The site on this target, a YraN family protein from Paracoccaceae, poses a mixed chemical problem. An exposed strand offers backbone hydrogen bonds among charged and polar side chains, while a neighboring helix and loops add nonpolar surface. A 71-residue minibinder has to fit both. Every structure and outcome here comes from computation, not from an assay.

Target sequence: MSGLVSYLSGLSAEQSVTMHYEARGCRTECQRWRGRHGEIDLITRDGADLVFVEVKKSKDFLRAAERVTRAQVQRIQATIFEFLEAQPNGQLTPFRFDVALVNAKGEMQIIENALAY

Starting binder: MKKILFISIRMIMRGMLNPNATVTIARVVYVDNDEEIEEYLKEYRERYEELKKRDDVISISLSYEVREENQ

Modelled complex:
């Protein structure tokens, strides 16, 4: 239930997701980072690990979680590796990939460690 | 003064692409008073009990935190 406090003031899906990670102690590195291979919606840091987050709007939470696929992961993977090239430890930088689904009510379903690796 | 409620249900589920993946259902909302917080908590407790019964849920926890705006 969210009827008494409204996000009508314009919080986007990405803003809601960003606030969620910050509340968990993550430090936002970049939002909407654009490389040559694509764009990453949110890059945040959970301790020593970089966390790359894909933000998607979805009506159907639990079914959408069951449908996260390797093809979706592969689309962002080249962009992740491009970002890592600029890091001090390059491809040795510890990282994970998360998918955040957000519905019209602003509720989130986050799949942490969505990559099989 | 506005408060921010962070509330979540965190799960480990079978059938994920990565078996080490976790699934979190979460909300970040501005609330004016304790009654609104309790309404969200009631909703999430009910959902927690429903999700806990699913055969594909291996572990599950519910947590929340309330912060003052701009902290």
């Amino acid at each position: 239930m969210s009827g008494l406090v409204s996000y009508l003031s314009g919080l986007s899906a990405e803003q809601s997701v960003t606030m969620h990670y910050e509340a968990r102690g993550c430090r936002t590195e970049c939002q909407r980072w654009r490389g040559r291979h694509g764009e990453i919606d949110l890059i945040t840091r959970d301790g020593a690990d970089l966390v790359f987050v894909e933000v998607k709007k979805s009506k159907d939470f639990l079914r959408a979680a069951e449908r996260v696929t390797r093809a979706q992961v592969q689309r962002i993977q080249a962009t992740i590796f491009e970002f890592l090239e600029a890091q001090p430890n390059g491809q040795l930088t510890p990282f994970r990939f998360d998918v955040a689904l957000v519905n019209a009510k602003g509720e989130m379903q986050i799949i942490e460690n969505a990559l099989a690796y | 003064m506005k408060k921010i409620l962070f509330i979540s249900i965190r799960m480990i589920m079978r059938g994920m692409l990565n078996p080490n993946a976790t699934v979190t259902i979460a909300r970040v909302v501005y609330v004016d008073n304790d009654e609104e917080i309790e309404e969200y908590l009631k909703e999430y407790r009910e959902r927690y009990e429903e999700l806990k019964k699913r055969d594909d849920v291996i572990s599950i926890s519910l947590s929340y935190e309330v912060r003052e705006e701009n902290q």

The binder's second strand pairs with the target's, with backbone hydrogen bonds from binder T22, T24 and A26 to target E112, I110 and M108, respectively. Edits always name binder residues. Each variant is made from and compared with the template, the best design so far.

Does R27I/V28I improve recognition of the target? In the second strand, R27 hydrogen-bonds to the backbone of target K105 and rests on E107, while V28 packs against target M19 and H20.

Prediction: No, recognition is about the same, and the template stays. I27 only grazes the target, while I28 adds contact with target M108. Losses and gains may cancel.

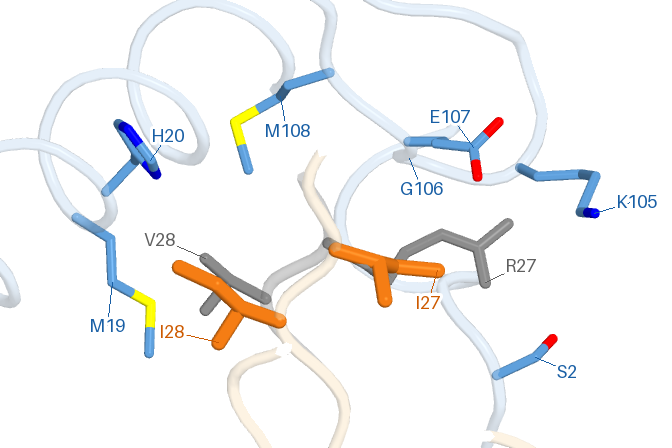
R27I/V28I near target M19, H20, E107 and M108, with old side chains gray, new ones orange and target residues blue. The close-ups each come from a single predicted structure, whose polar contacts are dashed; only those that persist from model to model count as bonds in the text.

Is there a binding penalty from T22I/I25L? T22 makes its backbone bond to target E112, and I25, on the same strand, lies against target E107.

Prediction: Yes, a penalty. I22 keeps the bond and adds packing on E112, while L25 trades E107 for target L62 and Q109. These contacts do not clearly explain the decline.

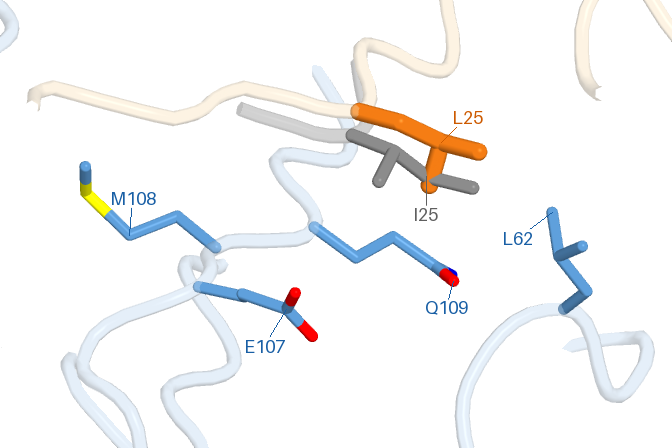
I25L with target L62, E107 and Q109.

How should T22I/E65Q rank against the template? T22 again offers only its backbone bond, and E65, in the third strand, skims target A23.

Prediction: Above it, so both edits are carried forward. I22 packs against target E112, and Q65 hydrogen-bonds to the backbone of target A23. Glutamine's amide can donate a hydrogen bond where glutamate cannot, which may contribute.

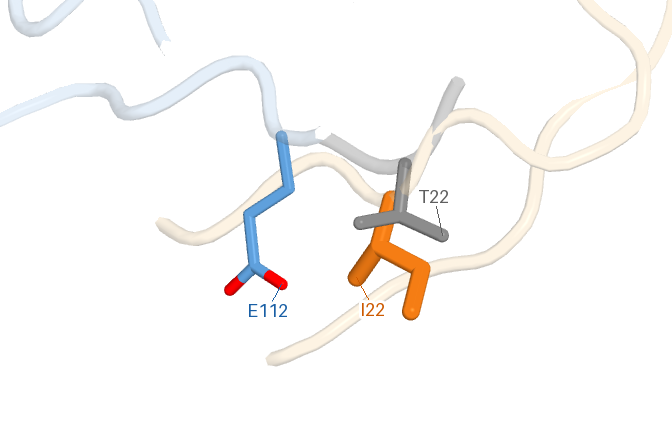
T22I beside target E112.

Would F6T/L17F/A26T hurt binding? F6, in the first strand, covers target M19 and A23. Loop residue L17 brushes target A116 and Y117, and A26 pairs with target M108.

Prediction: Yes, badly. Neither T6 nor F17 holds a steady contact, and binder R67 lets go of target A23. T26 keeps the pairing and presses on target H20 and M108. Lost cover on the helix and crowding at 26 are both plausible causes.

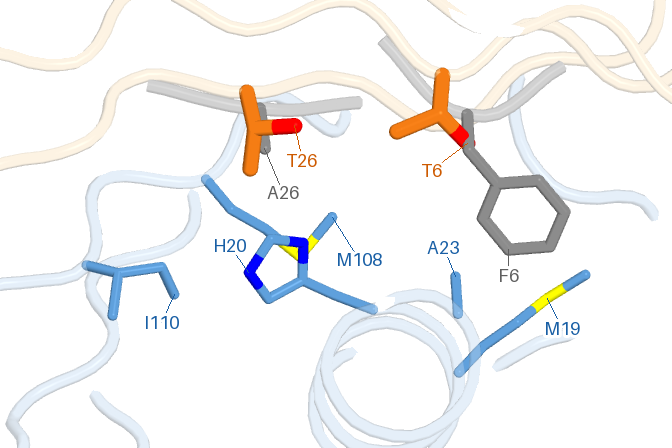
F6T/A26T with target M19, H20, A23 and M108.

Does V29W/E43Q improve recognition? V29, in the second strand, has no steady target contact, while E43, in the binder's helix, sits near the like charge of target E107.

Prediction: No, recognition worsens sharply. Neither new residue engages the target, and binder F6, V28 and Y30 lose contact with target M19, H20 and L11, respectively. The bulky tryptophan may disturb this end of the sheet, outweighing any relief of repulsion.

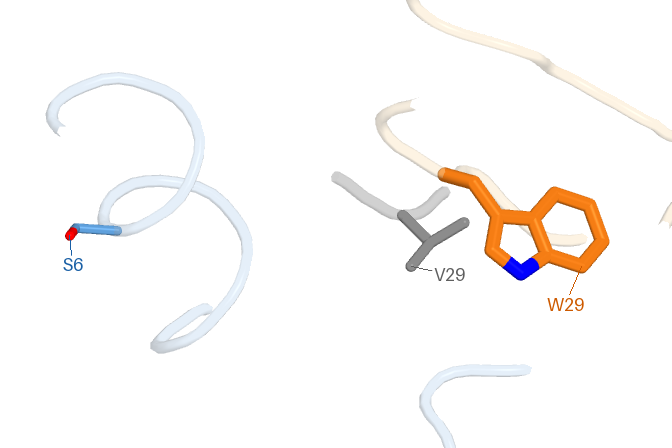
V29W near target S6.

Any binding penalty from Y30W/E43Q/Q65F? Y30, in the second strand, rests on target L11, E43 lies near target E107, and Q65 bonds to the backbone of target A23.

Prediction: Yes, a large one. W30 moves onto target M19, which binder F6 leaves. Q43 makes no steady contact, and F65 cannot form the hydrogen bond. The larger rings may disrupt the fit along the target's helix, though E43Q could share the blame.

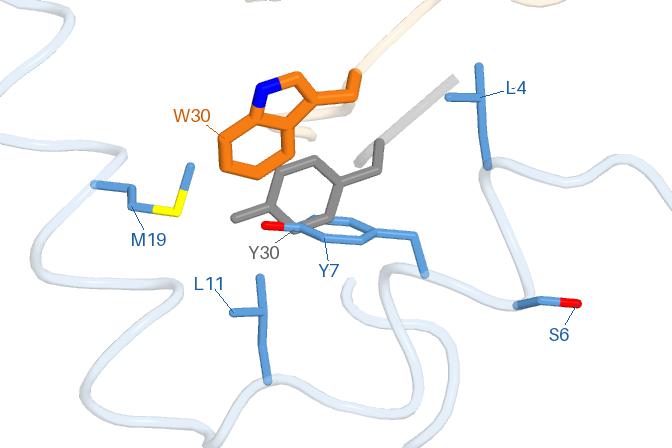
Y30W with target L11 and M19.

Where should F6I/R10Q/L17F rank? F6 covers target M19 and A23, and L17 grazes target A116 and Y117. R10, in the first strand, forms a salt bridge with target E112 but lies near positively charged target R24.

Prediction: About level, so the template is unchanged. I6 retains A23, Q10 hardly reaches E112, and F17 has no steady contact. Removing the charge at 10 sacrifices an attraction but also ends a repulsion, which may explain the balance.

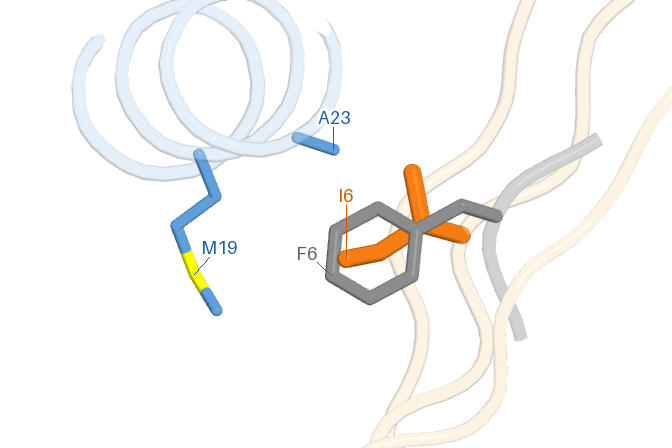
F6I with target M19 and A23.

Would I25L/S61E hurt binding? I25 packs against target E107, and S61, in the third strand, has no steady target contact.

Prediction: No, it should help, and this becomes the template. L25 lies against target Q109, and binder A26 gains packing on target H20, although several hydrogen bonds elsewhere disappear. E61 has no steady contact either. Since I25L earlier appeared in a variant that fell behind, its effect may depend on context, or S61E may act indirectly.

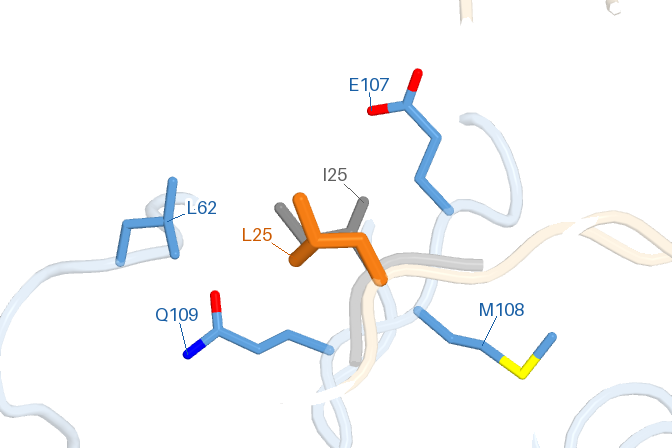
I25L with target L62, E107, M108 and Q109.

Does I22T/V28I improve recognition? I22 both pairs with and packs on target E112, while V28 now nestles among target L11, M19, H20 and M108.

Prediction: No, recognition worsens. T22 keeps only the backbone bond, I28 loses target L11, and binder A26 parts from target H20. Binder N18 and R67 regain hydrogen bonds, but these apparently do not make up for the lost packing.

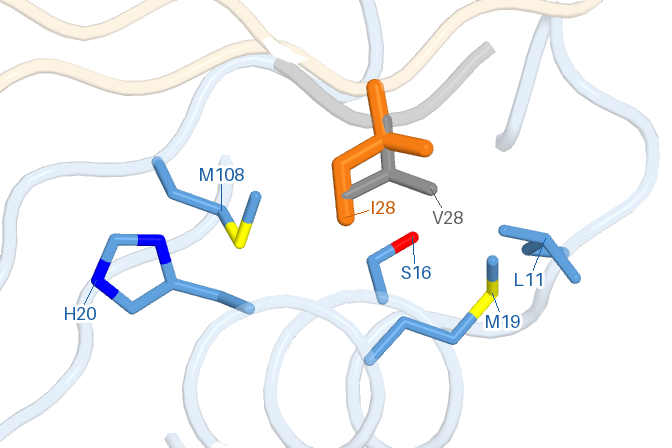
V28I among target L11, M19, H20 and M108.

Is there a binding penalty from R10K/A26M/R27Y? R10 bridges to target E112, and A26 fits against target H20 and M108. R27 bonds to the backbone of target K105 and lies along G106 and E107.

Prediction: Yes, a heavy one. K10 loses the salt bridge and Y27 the hydrogen bond. M26 reaches target I110, but the binder shifts, and its I4 and F6 come off the target's helix. The longer side chain may act as a wedge.

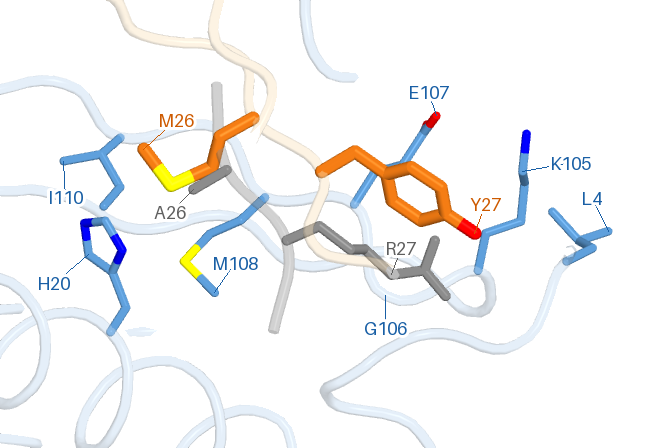
A26M/R27Y with target H20, K105, E107, M108 and I110.

How should V23I/A26M rank? V23, in the paired strand, touches target Q109, and A26 sits against target H20 and M108.

Prediction: Far below the template. I23 adds target I111 and M26 adds target I110, yet the binder again shifts and its I4 and F6 lose the helix. The same displacement in both methionine variants suggests that position 26 has little room.

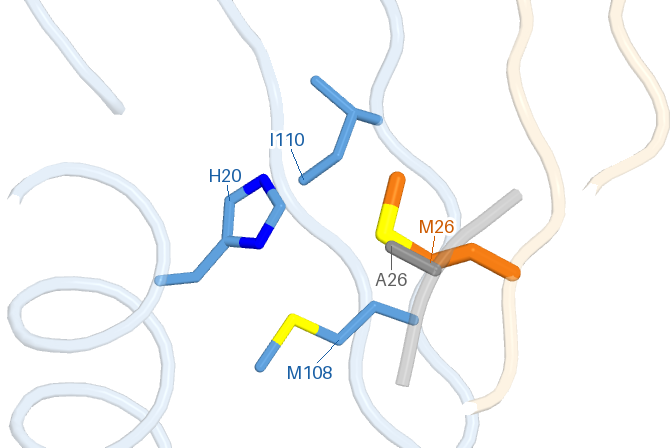
A26M with target H20, M108 and I110.

Would N18M/R27Q/Y44W hurt binding? Loop residue N18 only brushes target Y117. R27 contacts target K105, G106 and E107, and Y44, in the binder's helix, grazes target E107.

Prediction: No, it should help, and all three edits enter the template. M18 packs against target R67 and Y117, and binder P19 joins it on Y117. Q27 retains only E107, while W44 has no steady contact. Flexible, nonpolar methionine suits an aromatic ring and an arginine's carbon chain, so the new loop packing is a likely, though not isolated, source of the gain.

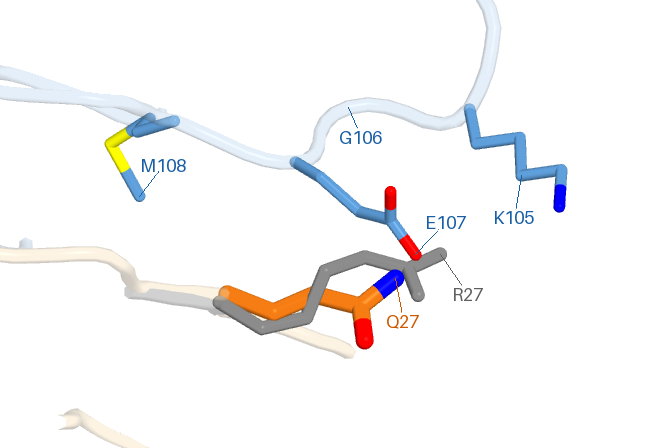
R27Q beside target K105, G106 and E107.

Does M18N/Q65E improve recognition? M18 lies against target R67 and Y117, and Q65 bonds to the backbone of target A23.

Prediction: No, recognition is far worse. N18 bonds to the backbone of target N113 and L115 instead, binder P19 leaves target Y117, and E65 has no steady contact. This double reversal suggests that the loop packing, the glutamine's bond or both matter.

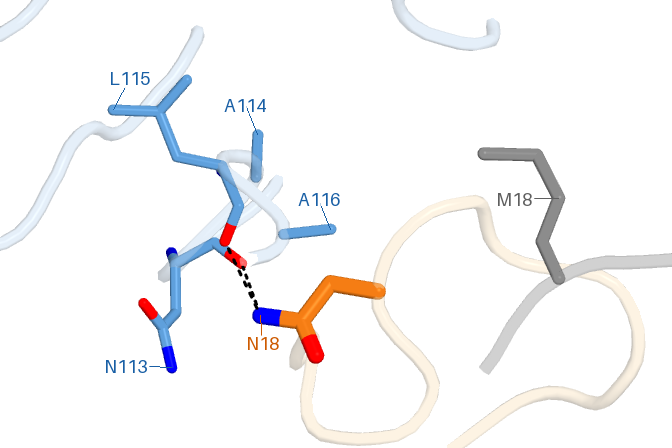
M18N near target N113, L115 and A116, with the old binder laid onto the new pose.

Any binding penalty from V28I/L51F/R67F? V28 touches target L11, M19 and H20. L51, in the binder's helix, has no steady contact, and binder R67, in the third strand, packs on target A23.

Prediction: Yes, a large penalty. I28 swaps target L11 for M108, F51 only skims target L62, and F67 loses A23. Binder I4, P19 and A26 also lose packing, so the added bulk may unsettle the whole fit.

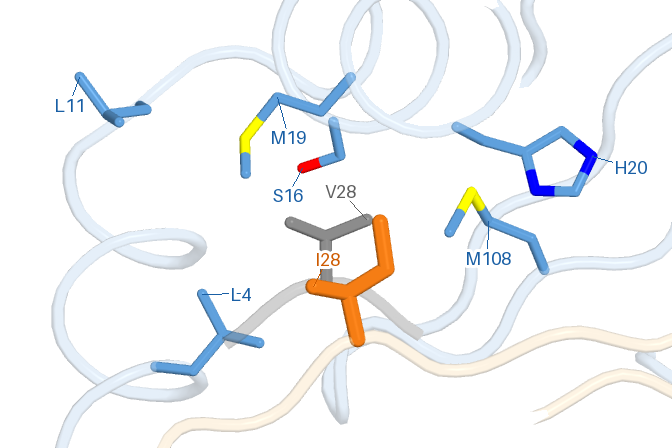
V28I with target L11, M19, H20 and M108.

Where should E43R/R54W rank? E43 is near the negative charge of target E107, while loop residue R54 has no steady contact in this template.

Prediction: Level with the template, which stays. R43 forms no lasting salt bridge, and W54 just grazes target L62. Both positions seem too peripheral for these edits to matter much.

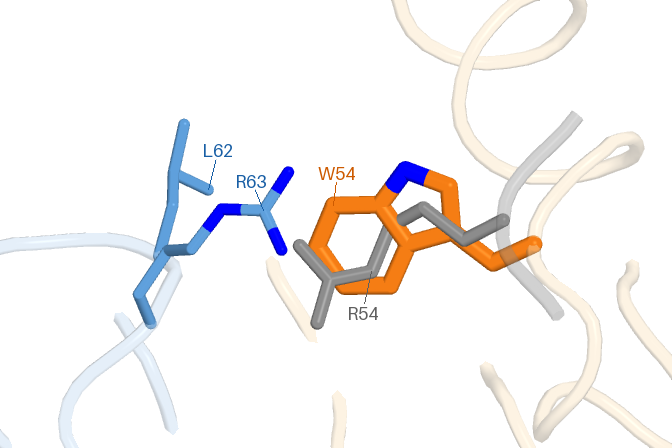
R54W near target L62 and R63.

Would V23I/R54H hurt binding? V23 packs against target Q109, and R54 makes no lasting contact.

Prediction: No, there is likely no real effect, and the template stays. I23 keeps Q109 and H54 remains unengaged, though binder P19 slips off target Y117. The apparent tolerance of I23 points further toward A26M as the problem in V23I/A26M.

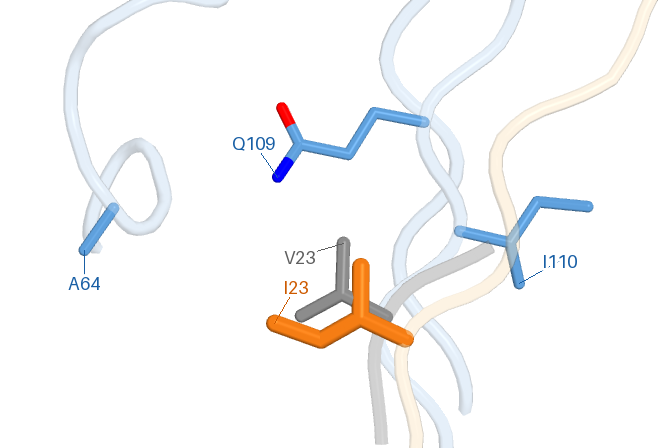
V23I with target A64, Q109 and I110.

Does I4L/V28A improve recognition? I4, in the first strand, touches target M19, and V28 fills the space by target L11, M19 and H20.

Prediction: No, recognition worsens. L4 preserves its contact, but A28 only grazes its surroundings. Alanine is probably too small to replace valine's packing.

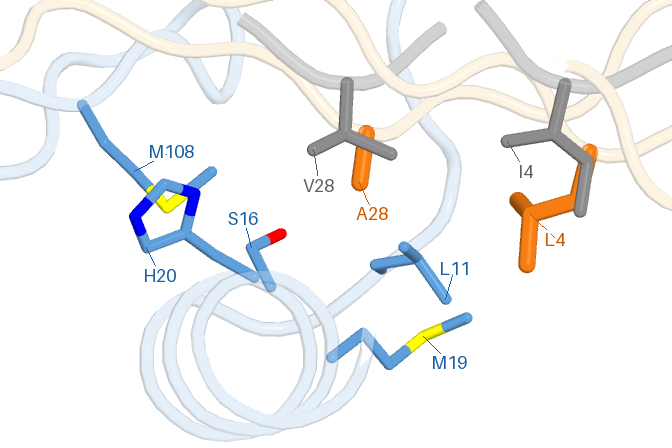
I4L/V28A with target L11, S16, M19, H20 and M108.

Is there a binding penalty from A26N/Y30E? A26 fits against target H20 and M108, and Y30 rests on target L11.

Prediction: Yes, a severe one. The model cannot place this binder with confidence, so no new contacts can be read. A larger polar group at 26 and a charge beside a leucine could each be unfavorable.

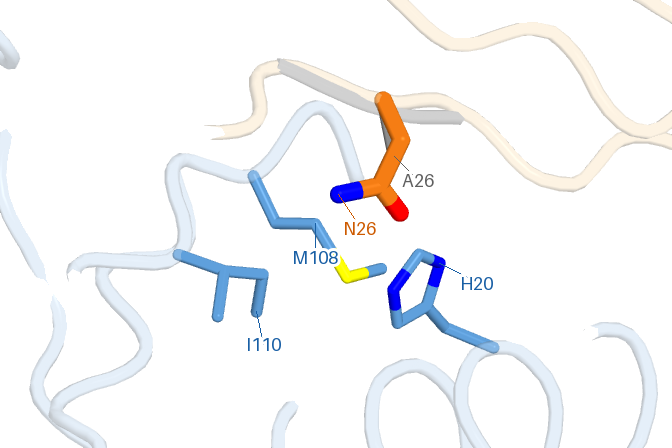
A26N with target H20, M108 and I110.

How should A26T/Q27V rank? A26 packs on target H20 and M108 while pairing with the M108 backbone, and Q27 lies against target E107.

Prediction: Below the template. Both new residues keep those contacts, and binder T24 and W44 even gain some, so the contacts do not explain the decline. It does fit the idea that anything larger than alanine crowds position 26.

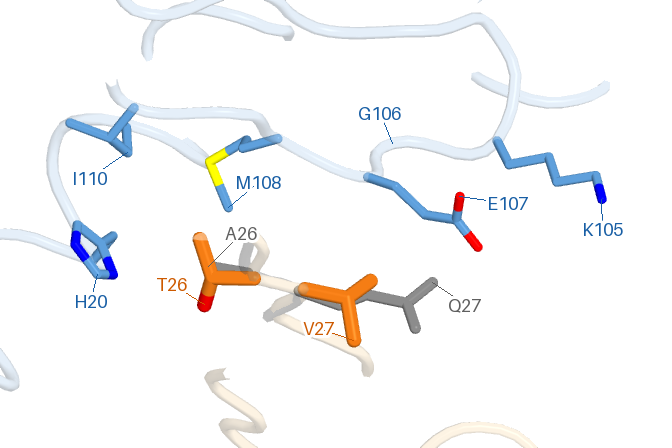
A26T/Q27V with target H20, E107 and M108.

The best design overall carries N18M/T22I/I25L/R27Q/Y44W/S61E/E65Q. It is predicted to bind far better than the start, with a confidently modelled interface.

Final binder: MKKILFISIRMIMRGMLMPNAIVTLAQVVYVDNDEEIEEYLKEWRERYEELKKRDDVISIELSYQVREENQ

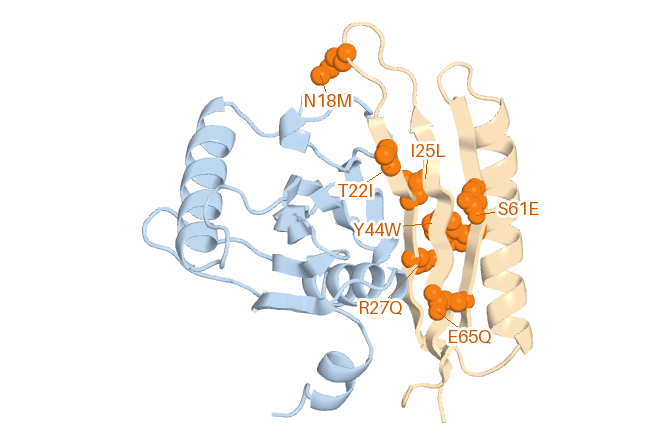
The final complex, with the target pale blue, the binder pale orange and side chains that differ from the start as orange spheres.

The predictions favor a binder that pairs its positions 22, 24 and 26 with the backbone of target E112, I110 and M108, then adds well-fitted packing around that strand. Position 26 appears to need a small side chain: every variant that replaced alanine fell behind, though each carried other edits too. Valine suits 28, where alanine seems too small and isoleucine never appears in an improved variant. Nonpolar side chains at 4 and 6 cover target M19 and A23, and Y30 covers target L11.

The favored combinations also place methionine at 18 against target R67 and Y117, isoleucine at 22 against target E112, leucine at 25 against target Q109, and glutamine at 65 to bond with the backbone of target A23. Binder R47 keeps a salt bridge to target E107, but removing the nearby like charge at 43 shows no benefit in these combinations. The predictions argue against crowding 26, against variants with large new rings at 29, 30, 65 or 67, and against extra contacts that pull the binder off the target's helix.